# Mutations in an antibody Fv against a rhodanese domain-containing protein

The target was a rhodanese domain-containing protein from Trypanosomatidae: MANYSYMSPDELVELLDRPGSFTKVAVVDCRDSDRDCGIIVNSISVPTISSTAEVYEELAKTLFGEKKEIAVFHCAQSLIRGPKGANRFALAQKKLGYSLPVVYLLCGGWEAFYSMYGDVRPDLMYV

The starting Fv, numbered sequentially along each chain, was: VH: QITLKESGPTLVKPTQTLTLTCTFSGFSLETSHIFASWIRQPPGKALEWLALILWYDKKFNNPSLKSRLTVTKDTSKNQVVLTMTNMDPVDTATYYCARARPTLALDYWGQGTLVTVSS VL: DIQMTQSPSSLSTSVGDRVTITCRASQGDLYFIAWYQQKPGKAPKLLIYEDSFLQSGVASRFSGSGSGTDFTFTISSLQPEDVATYFCQQVDDSTITFGQGTKLEIK

Here is the predicted structure of the unmutated complex.
């Protein structure tokens, strides 16, 4: 079974709207050059195509040390780069013995998020 | 329990338009973030992907058939609809609808419906 | 256009044997492979997704592995109920492509 759970754009918006979400939630953007078209605010760039196992280990140490509770991975459509990034991160967590943050994949990625919320929640993104 | 069921004509004449409906049970298309796909299989042959529709109405068609295919969703009826124009005897196949995981593996399939295209 | 080449096209072996089926993409950088079992008159059943993850409710004797363009589906110890046709599927971007199938029979 994959080492992540699914999260909808609606669920992410609900999560980001909770008080203190910035300190508890990490959004990890697995895109590369296509990140320039717009980002979810405060997202961390970890491109799947160029990131090594060491990058995911360092990310796991960082997010655990910052006491992140949830990490949400995505790419453009969350079909390939996002799921691969999420699984590689989860493997790094297992190697390091961490159980947090809990790993999610944003279903539909940036495209779904922007399609659903771009007009009504511009505060959650930089375009 | 999640189930999918294909419905529509089993016999179509050449040049006619085929319309197939996939009805979902055990969840709601309106409130669920569902990916749906249509696939066909000519008797004794390989599976061929036809179309994909995502819950936010983004659509993809097999490029070899793209001008012939339309996929739509009717959330009030909990249905996904495939329309395929200009049918030909080579299009004779069992047609399946399937639910896709967010990464597009097809984890639930309907039982399939055989569509025969002949005079 | 990505094409999937699946081999062998048919295979006959004995109960208890290890079965290996391969699927090769013509080219590609990042994609996922899934594997399906199909019995006569039935819809396909998903066995393996995202290259190597076992679908819920699927027996542990089934596995998937691979890298680059070469992917392998394995049955560690063939059982009588495993007689079926097996298909690989590639997901590349938003495109879904199936292999030609491997018909598995018992001697």
């Amino acid at each position: 079974m994959a080492n992540y759970s699914y999260m909808s754009p609606d669920e992410l918006v609900e999560l980001l709207d909770r008080p203190g979400s910035f300190t508890k939630v990490a959004v990890v953007d697995c895109r590369d050059s296509d990140r320039d078209c717009g980002i979810i605010v405060n997202s961390i760039s970890v491109p799947t195509i160029s990131s090594t196992a060491e990058v995911y280990e360092e990310l796991a140490k960082t997010l655990f040390g910052e006491k992140k509770e949830i990490a949400v991975f995505h790419c453009a459509q969350s079909l390939i780069r996002g799921p691969k990034g999420a699984n590689r991160f989860a493997l790094a967590q297992k190697k390091l013995g961490y159980s947090l943050p809990v790993v999610y994949l944003l279903c539909g990625g940036w495209e779904a998020f922007y399609s659903m919320y771009g007009d009504v929640r511009p505060d959650l993104m930089y375009v | 329990q999640i189930t999918l069921k294909e419905s529509g004509p089993t016999l179509v004449k050449p040049t006619q338009t085929l319309t197939l409906t996939c009805t979902f049970s055990g969840f709601s298309l309106e409130t669920s973030h569902i990916f749906a796909s249509w696939i066909r299989q000519p008797p004794g042959k390989a599976l061929e992907w036809l179309a994909l529709i995502l819950w936010y109405d983004k659509k993809f068609n097999n490029p070899s058939l793209k001008s012939r295919l339309t996929v739509t969703k009717d959330t009030s009826k909990n249905q996904v609809v495939l329309t395929m124009t200009n049918m030909d005897p080579v299009d004779t196949a069992t047609y399946y609808c399937a639910r896709a995981r967010p990464t597009l593996a097809l984890d639930y399939w309907g039982q399939g419906t055989l569509v025969t295209v002949s005079s | 256009d990505i094409q999937m080449t699946q081999s062998p096209s048919s295979l006959s072996t004995s109960v208890g044997d290890r079965v290996t089926i391969t699927c090769r993409a013509s080219q590609g950088d990042l994609y996922f492979i899934a594997w399906y079992q199909q019995k006569p008159g039935k819809a396909p059943k998903l066995l393996i997704y995202e290259d190597s993850f076992l679908q819920s409710g699927v027996a542990s004797r089934f596995s998937g592995s691979g890298s680059g363009t070469d992917f392998t589906f394995t049955i560690s110890s063939l059982q009588p109920e495993d007689v079926a046709t097996y298909f690989c599927q590639q997901v590349d971007d938003s495109t879904i492509t199936f292999g030609q199938g491997t018909k598995l029979e018992i001697k």

All structures and binding effects described here were predicted by computer, and none was measured in a laboratory.

## Step 1: VH p.Tyr56Phe

VH p.Tyr56Phe, in CDR-H2, was predicted to be harmless. Both rings lay against target Glu111, Ala112 and Ser115, suggesting that the hydroxyl added little in this setting. The starting sequence remained the working design.

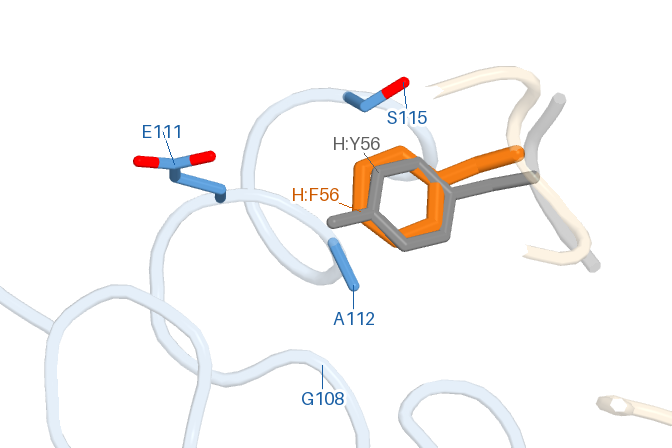
VH p.Tyr56Phe is shown with the old side chain gray, the new one orange, and target Gly108, Glu111, Ala112 and Ser115 blue. These views use one predicted model apiece and draw its polar contacts as dashes; the text goes by what most predictions agree on, which may be fewer bonds.

## Step 2: VL p.Asp93Trp

With VL p.Asp93Trp in CDR-L3, the Fv was expected to be a much weaker binder. Aspartate had only grazed target Gln77, Leu79 and Ile80. The mutant could not be placed reliably on the target, so crowding by the bulky indole was only a possible explanation. Aspartate stayed.

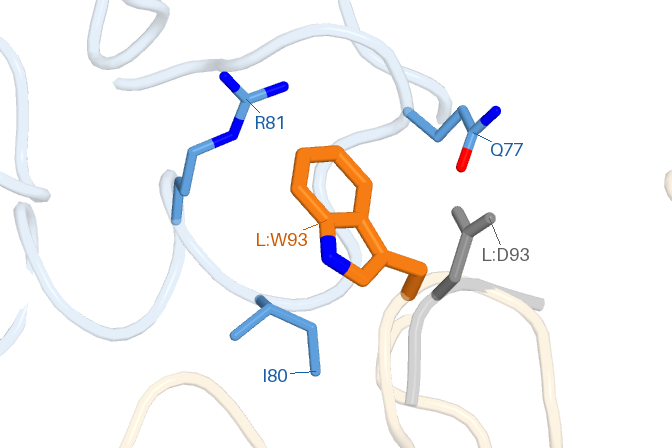
VL p.Asp93Trp is shown with target Gln77, Ile80 and Arg81.

## Step 3: VL p.Tyr49Lys

The framework mutation VL p.Tyr49Lys was predicted to be very harmful and was dropped. Tyrosine had hydrogen-bonded to the backbone of target Ala2, whereas lysine found no lasting partner. Hydrogen bonds from VH His33 to target Asp10 and from VH Arg101 to target Tyr6 also disappeared. The rigid ring probably positioned its hydroxyl in a way that a flexible, charged chain could not imitate.

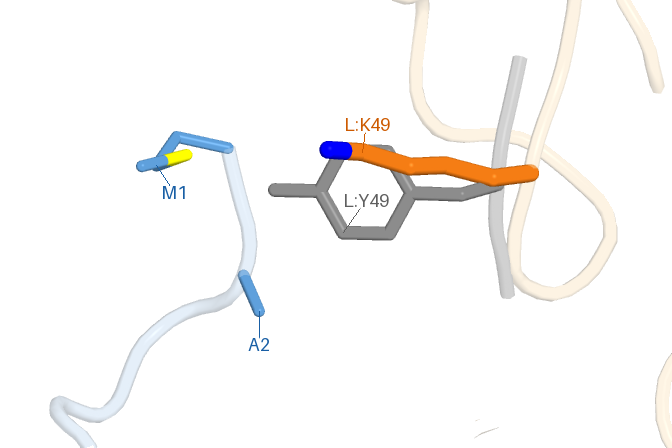
VL p.Tyr49Lys appears beside target Met1 and Ala2.

## Step 4: VH p.Arg101Gln

In CDR-H3, VH p.Arg101Gln left predicted binding about the same. Arginine had rested against target Tyr6 and hydrogen-bonded to it, while glutamine hardly reached it. That bond was apparently worth little, as often happens when water can replace a polar partner. The working design kept arginine.

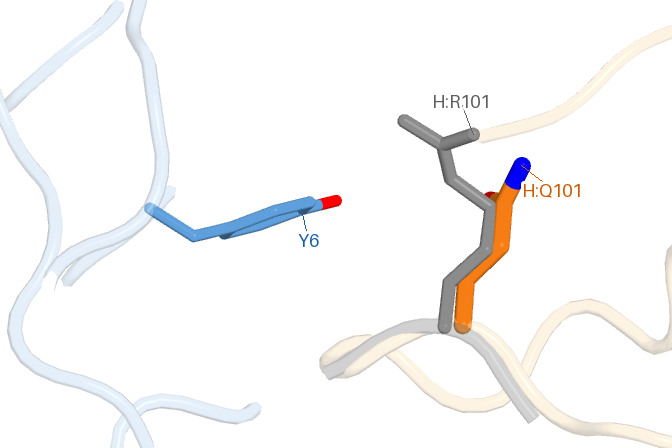
VH p.Arg101Gln is drawn with target Tyr6.

## Step 5: VH p.Phe35His

VH p.Phe35His, in CDR-H1, was predicted to be helpful and entered the working design. Phenylalanine had brushed target Gly108, and histidine made similarly faint contact with target Leu79.

Elsewhere, VH Tyr56 left target Ser115, settled against Gly108 and hydrogen-bonded to Glu111, while the hydrogen bonds to target Asp10 and Tyr6 were lost. The smaller, more polar ring may have let neighboring loops sit better, since its own contacts did not explain the gain.

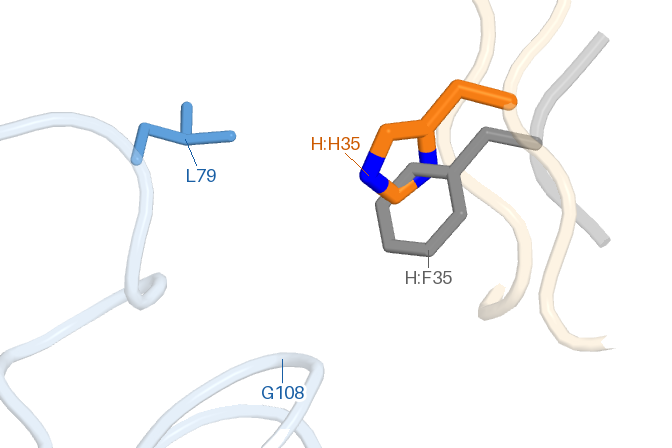
VH p.Phe35His is shown with target Leu79 and Gly108.

## Step 6: VH p.Trp55Lys and VH p.Tyr56Gly

Together, VH p.Trp55Lys and p.Tyr56Gly were expected to make a weaker binder. Tryptophan had covered a largely nonpolar target patch of Pro9, Cys107, Gly108, Ala112 and Met116, with tyrosine alongside bonding to target Glu111. Neither replacement held a contact. Stripping aromatic surface from CDR-H2 was the likely cause, though the cost could not be divided between the mutations. Both were discarded.

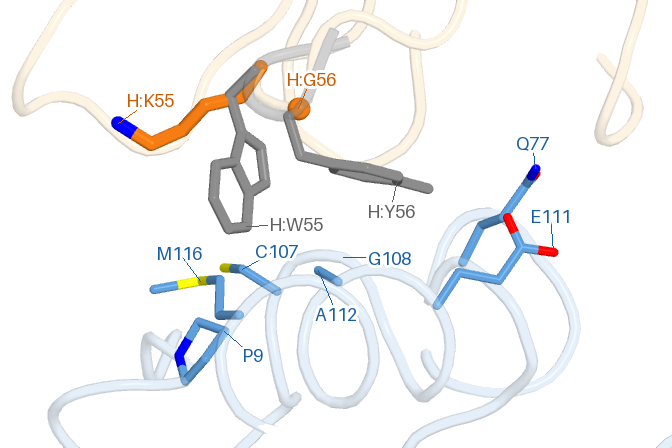
VH p.Trp55Lys and p.Tyr56Gly appear with target residues including Pro9, Cys107, Glu111, Ala112 and Met116.

## Step 7: VL p.Leu30Phe

The prediction for VL p.Leu30Phe, in CDR-L1, was neutral. Leucine had touched target Ile49, and phenylalanine extended that contact to Thr48, Ile80, Arg81 and Lys84. The wider footprint brought no computed advantage, and leucine remained.

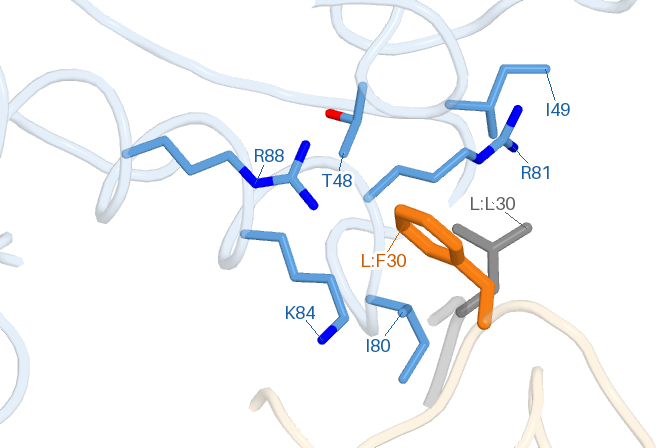
VL p.Leu30Phe is drawn among target Thr48, Ile49, Ile80, Arg81, Lys84 and Arg88.

## Step 8: VL p.Phe32Leu

A much weaker binder was expected from VL p.Phe32Leu, also in CDR-L1. Leucine still met target Ile80, Pro83 and Lys84, so its partners alone did not explain the loss. Among other shifts, VL Glu50 lost its hydrogen bond to target Asn87. A flat ring may have fitted this surface better than a branched chain, and phenylalanine was retained.

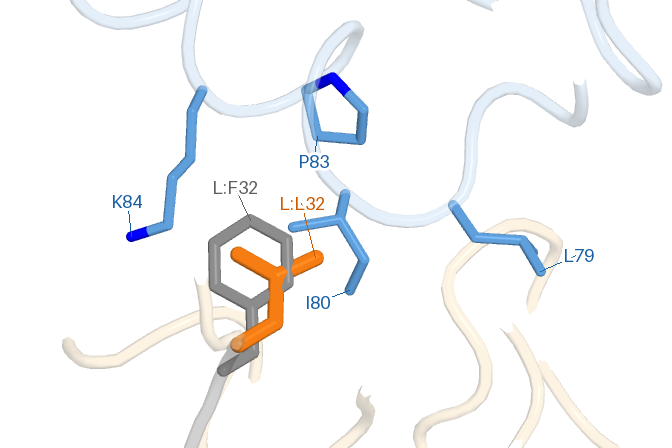
VL p.Phe32Leu is shown against target Leu79, Ile80, Pro83 and Lys84.

## Step 9: VL p.Leu30Asp

VL p.Leu30Asp was predicted to be harmless but was not adopted. Aspartate gave up leucine's contact with target Ile49 and only skimmed Ile80 and Lys84. With aliphatic, aromatic and acidic residues faring alike, this position seemed to contribute little.

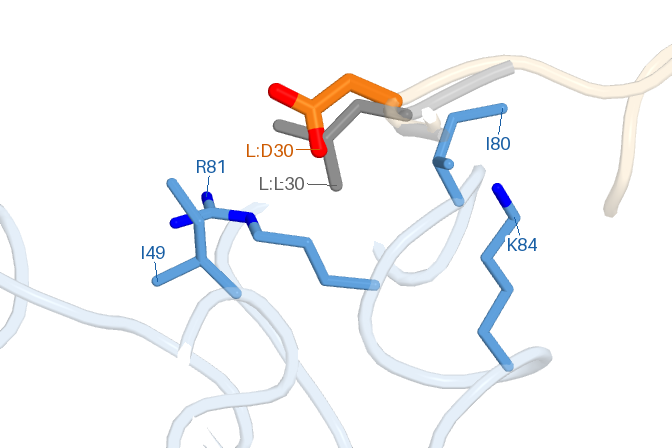
VL p.Leu30Asp appears with target Ile49, Ile80, Arg81 and Lys84.

## Step 10: VH p.Thr103Gly

The Fv carrying VH p.Thr103Gly was expected to be a stronger binder and became the working design. Threonine in CDR-H3 had leaned on target Pro83, whereas glycine formed a main-chain hydrogen bond with the backbone of target Leu79. VH His33, His35 and Pro102 also gained packing against target Cys107, Leu79 and Leu105, respectively.

Glycine permits backbone angles that are difficult for a beta-branched residue such as threonine. That freedom, or simply its small size, probably let the loop approach more closely.

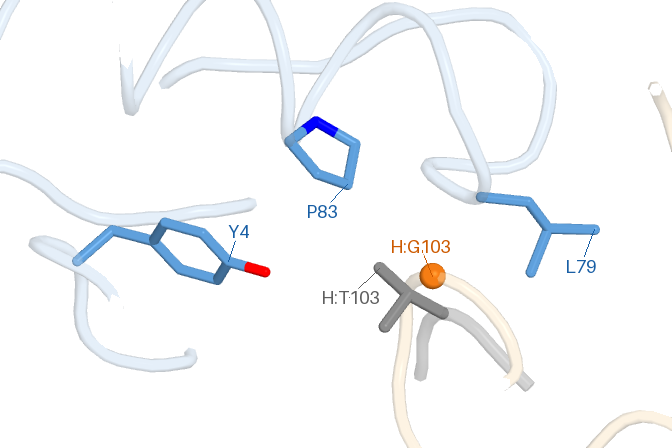
VH p.Thr103Gly is drawn with target Tyr4, Leu79 and Pro83.

## Step 11: VL p.Phe32Leu

Repeated on the new working design, VL p.Phe32Leu was predicted to be harmful. This time leucine kept target Ile80 and Lys84 but lost Pro83, and a new hydrogen bond from VL Ser94 to target Gln77 evidently did not compensate. A loss in both backgrounds supported a preference for the shape of phenylalanine, which stayed.

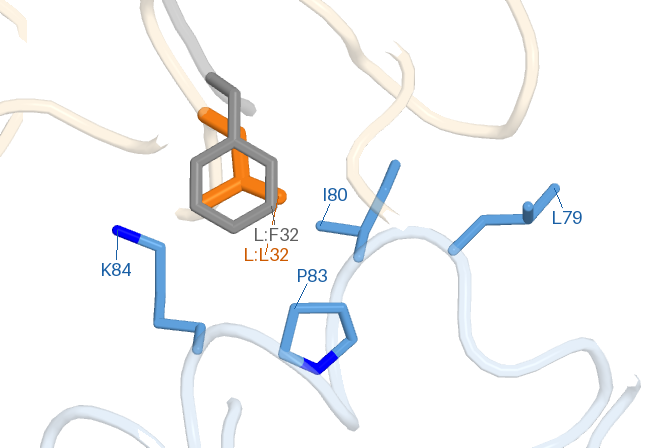
VL p.Phe32Leu appears beside target Leu79, Ile80, Pro83 and Lys84.

## Step 12: VH p.Glu30Ser and VL p.Val91Ser

VH p.Glu30Ser and VL p.Val91Ser were predicted to be helpful as a pair, and both were carried forward. VH position 30, in CDR-H1, had no persistent target contact before or after. In CDR-L3, serine loosened the contact that valine had made with target Ile80.

Nearby, VL Asp93 gained a backbone hydrogen bond to target Gln77 and a salt bridge with Arg81. VH His33 moved from target Ser8 and Cys107 to Tyr6, and VH His35 lost its packing against target Leu79. Better seating of CDR-L3 was a plausible explanation, but neither mutation was tested alone.

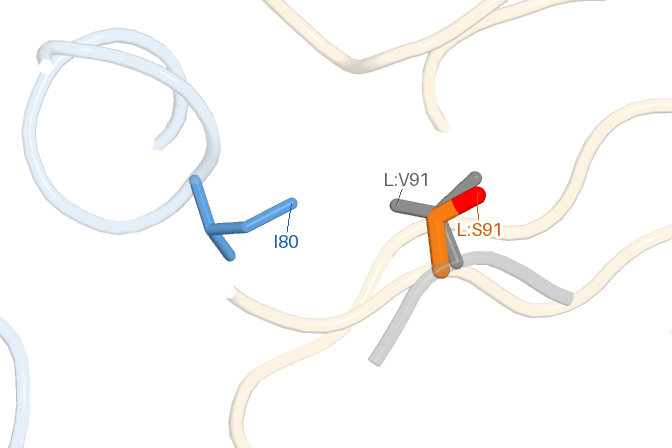
VL p.Val91Ser is shown with target Ile80.

## Step 13: VH p.Arg101Met

No appreciable change in binding was expected from VH p.Arg101Met. Arginine by now only grazed target Tyr6, and methionine lay more fully against the ring. As in step 4, contact from this position seemed to matter little, and arginine stayed.

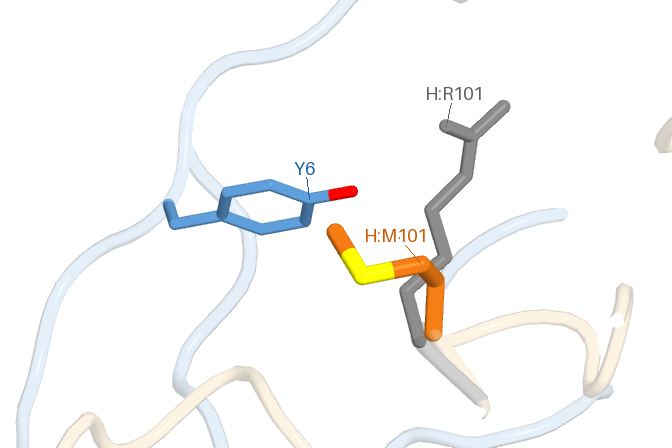
VH p.Arg101Met appears next to target Tyr6.

## Step 14: VH p.Trp55Phe

VH p.Trp55Phe was predicted to be harmless. Phenylalanine preserved contact with target Pro9, Gly108 and Ala112 and exchanged Met116 for Cys107, while the salt bridge from VL Asp93 to target Arg81 disappeared. A smaller aromatic ring thus appeared sufficient for this patch, although the working design kept tryptophan.

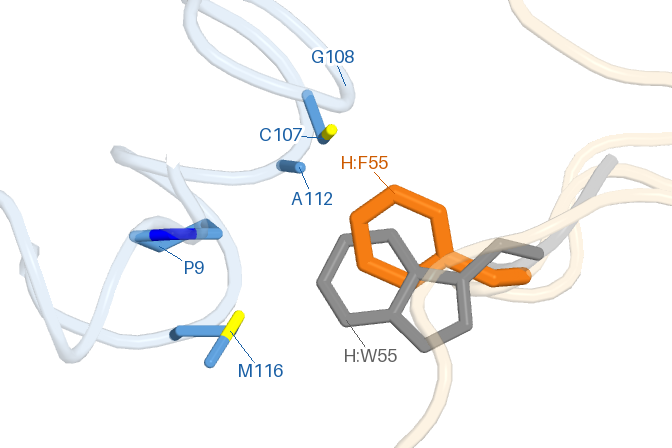
VH p.Trp55Phe is drawn with target Pro9, Cys107, Gly108, Ala112 and Met116.

## Step 15: VL p.Phe53Ile

In CDR-L2, VL p.Phe53Ile was expected to bind about as well as the working design. Phenylalanine had covered target Met1, Ala2 and Asn87, whereas isoleucine lightly touched Met1, Asn3 and Asn87. VL Tyr49 also lost its packing and hydrogen bond to target Ala2, suggesting that the penalty in step 3 involved more than that bond. The mutation was not kept.

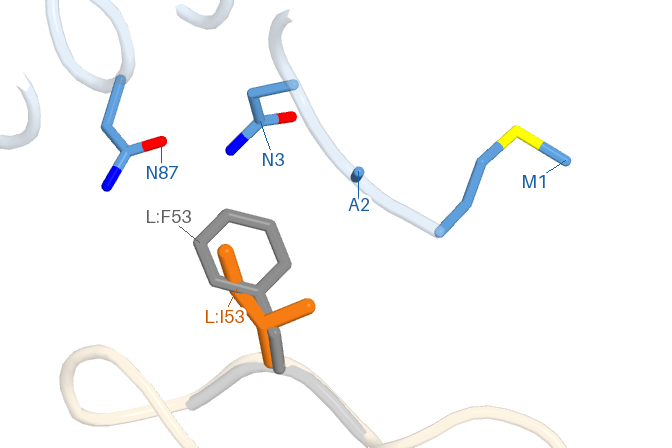
VL p.Phe53Ile is shown near target Met1, Ala2, Asn3 and Asn87.

## Step 16: VH p.His33Phe and VL p.Phe32Trp

Combining VH p.His33Phe with VL p.Phe32Trp was predicted to be very harmful, and neither was retained. The new CDR-H1 phenylalanine kept target Tyr6 and added Cys107. The VL tryptophan held target Ile80 and Lys84 but lost Pro83, and VH Lys58 stopped packing against target Glu111. A poorly fitting indole would agree with the shape preference inferred at VL position 32, but the VH mutation could also have been responsible.

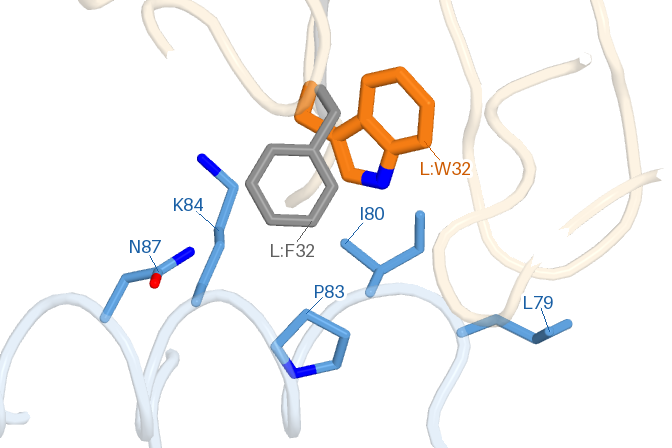
VL p.Phe32Trp appears with target Leu79, Ile80, Pro83, Lys84 and Asn87.

## Step 17: VH p.Arg101Gln

VH p.Arg101Gln was again predicted to be neutral. Both side chains made only glancing contact with target Tyr6, so the positive charge appeared unnecessary. The working design was unchanged.

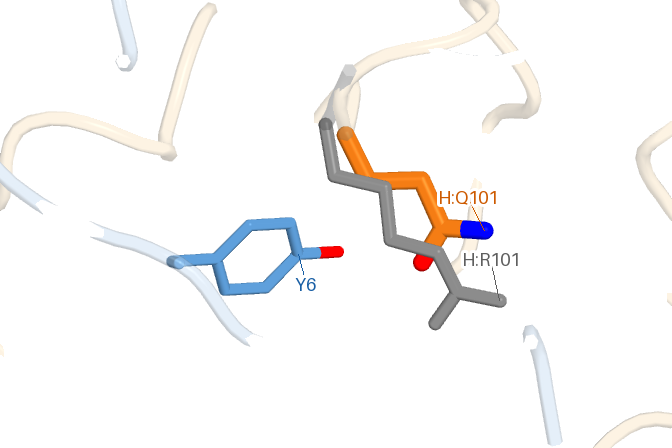
VH p.Arg101Gln is shown beside target Tyr6.

## The final design

The best design was the one from step 12, carrying VH p.Glu30Ser, p.Phe35His and p.Thr103Gly with VL p.Val91Ser. Its interface was modelled with confidence, and it was expected to be a much stronger binder than the start.

Its sequence was: VH: QITLKESGPTLVKPTQTLTLTCTFSGFSLSTSHIHASWIRQPPGKALEWLALILWYDKKFNNPSLKSRLTVTKDTSKNQVVLTMTNMDPVDTATYYCARARPGLALDYWGQGTLVTVSS VL: DIQMTQSPSSLSTSVGDRVTITCRASQGDLYFIAWYQQKPGKAPKLLIYEDSFLQSGVASRFSGSGSGTDFTFTISSLQPEDVATYFCQQSDDSTITFGQGTKLEIK

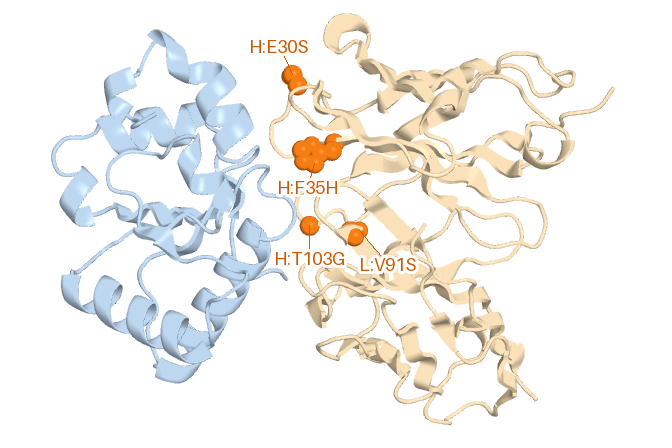
The final complex is shown with the target pale blue, the Fv pale orange, and side chains that differ from the start as orange spheres.

## What the predictions favored

The predictions favored aromatic side chains on two target surfaces. Against target Ile80, Pro83 and Lys84, phenylalanine was preferred at VL position 32. The patch around target Pro9, Gly108 and Ala112 accepted tryptophan or phenylalanine at VH position 55 and, in the starting background, tyrosine or phenylalanine at VH position 56. Near the target's N terminus, VL Tyr49 was strongly preferred to lysine.

Around target Leu79 and Ile80, smaller residues were favored: glycine at VH position 103, histidine at VH position 35, and serine at VL position 91 when paired with VH Ser30. The final model also joined VH Lys58, VL Asp51 and VL Asp93 by salt bridges to target Glu111, Lys84 and Arg81, respectively, though the value of each bridge was not isolated.

The predictions argued against leucine at VL position 32, tryptophan at VL position 93, removing both CDR-H2 rings at VH positions 55 and 56, and pairing VH Phe33 with VL Trp32. VL positions 30 and 53 and VH position 101 tolerated every replacement tried, and adding contacts from VL position 30 or VH position 101 did not improve predicted binding.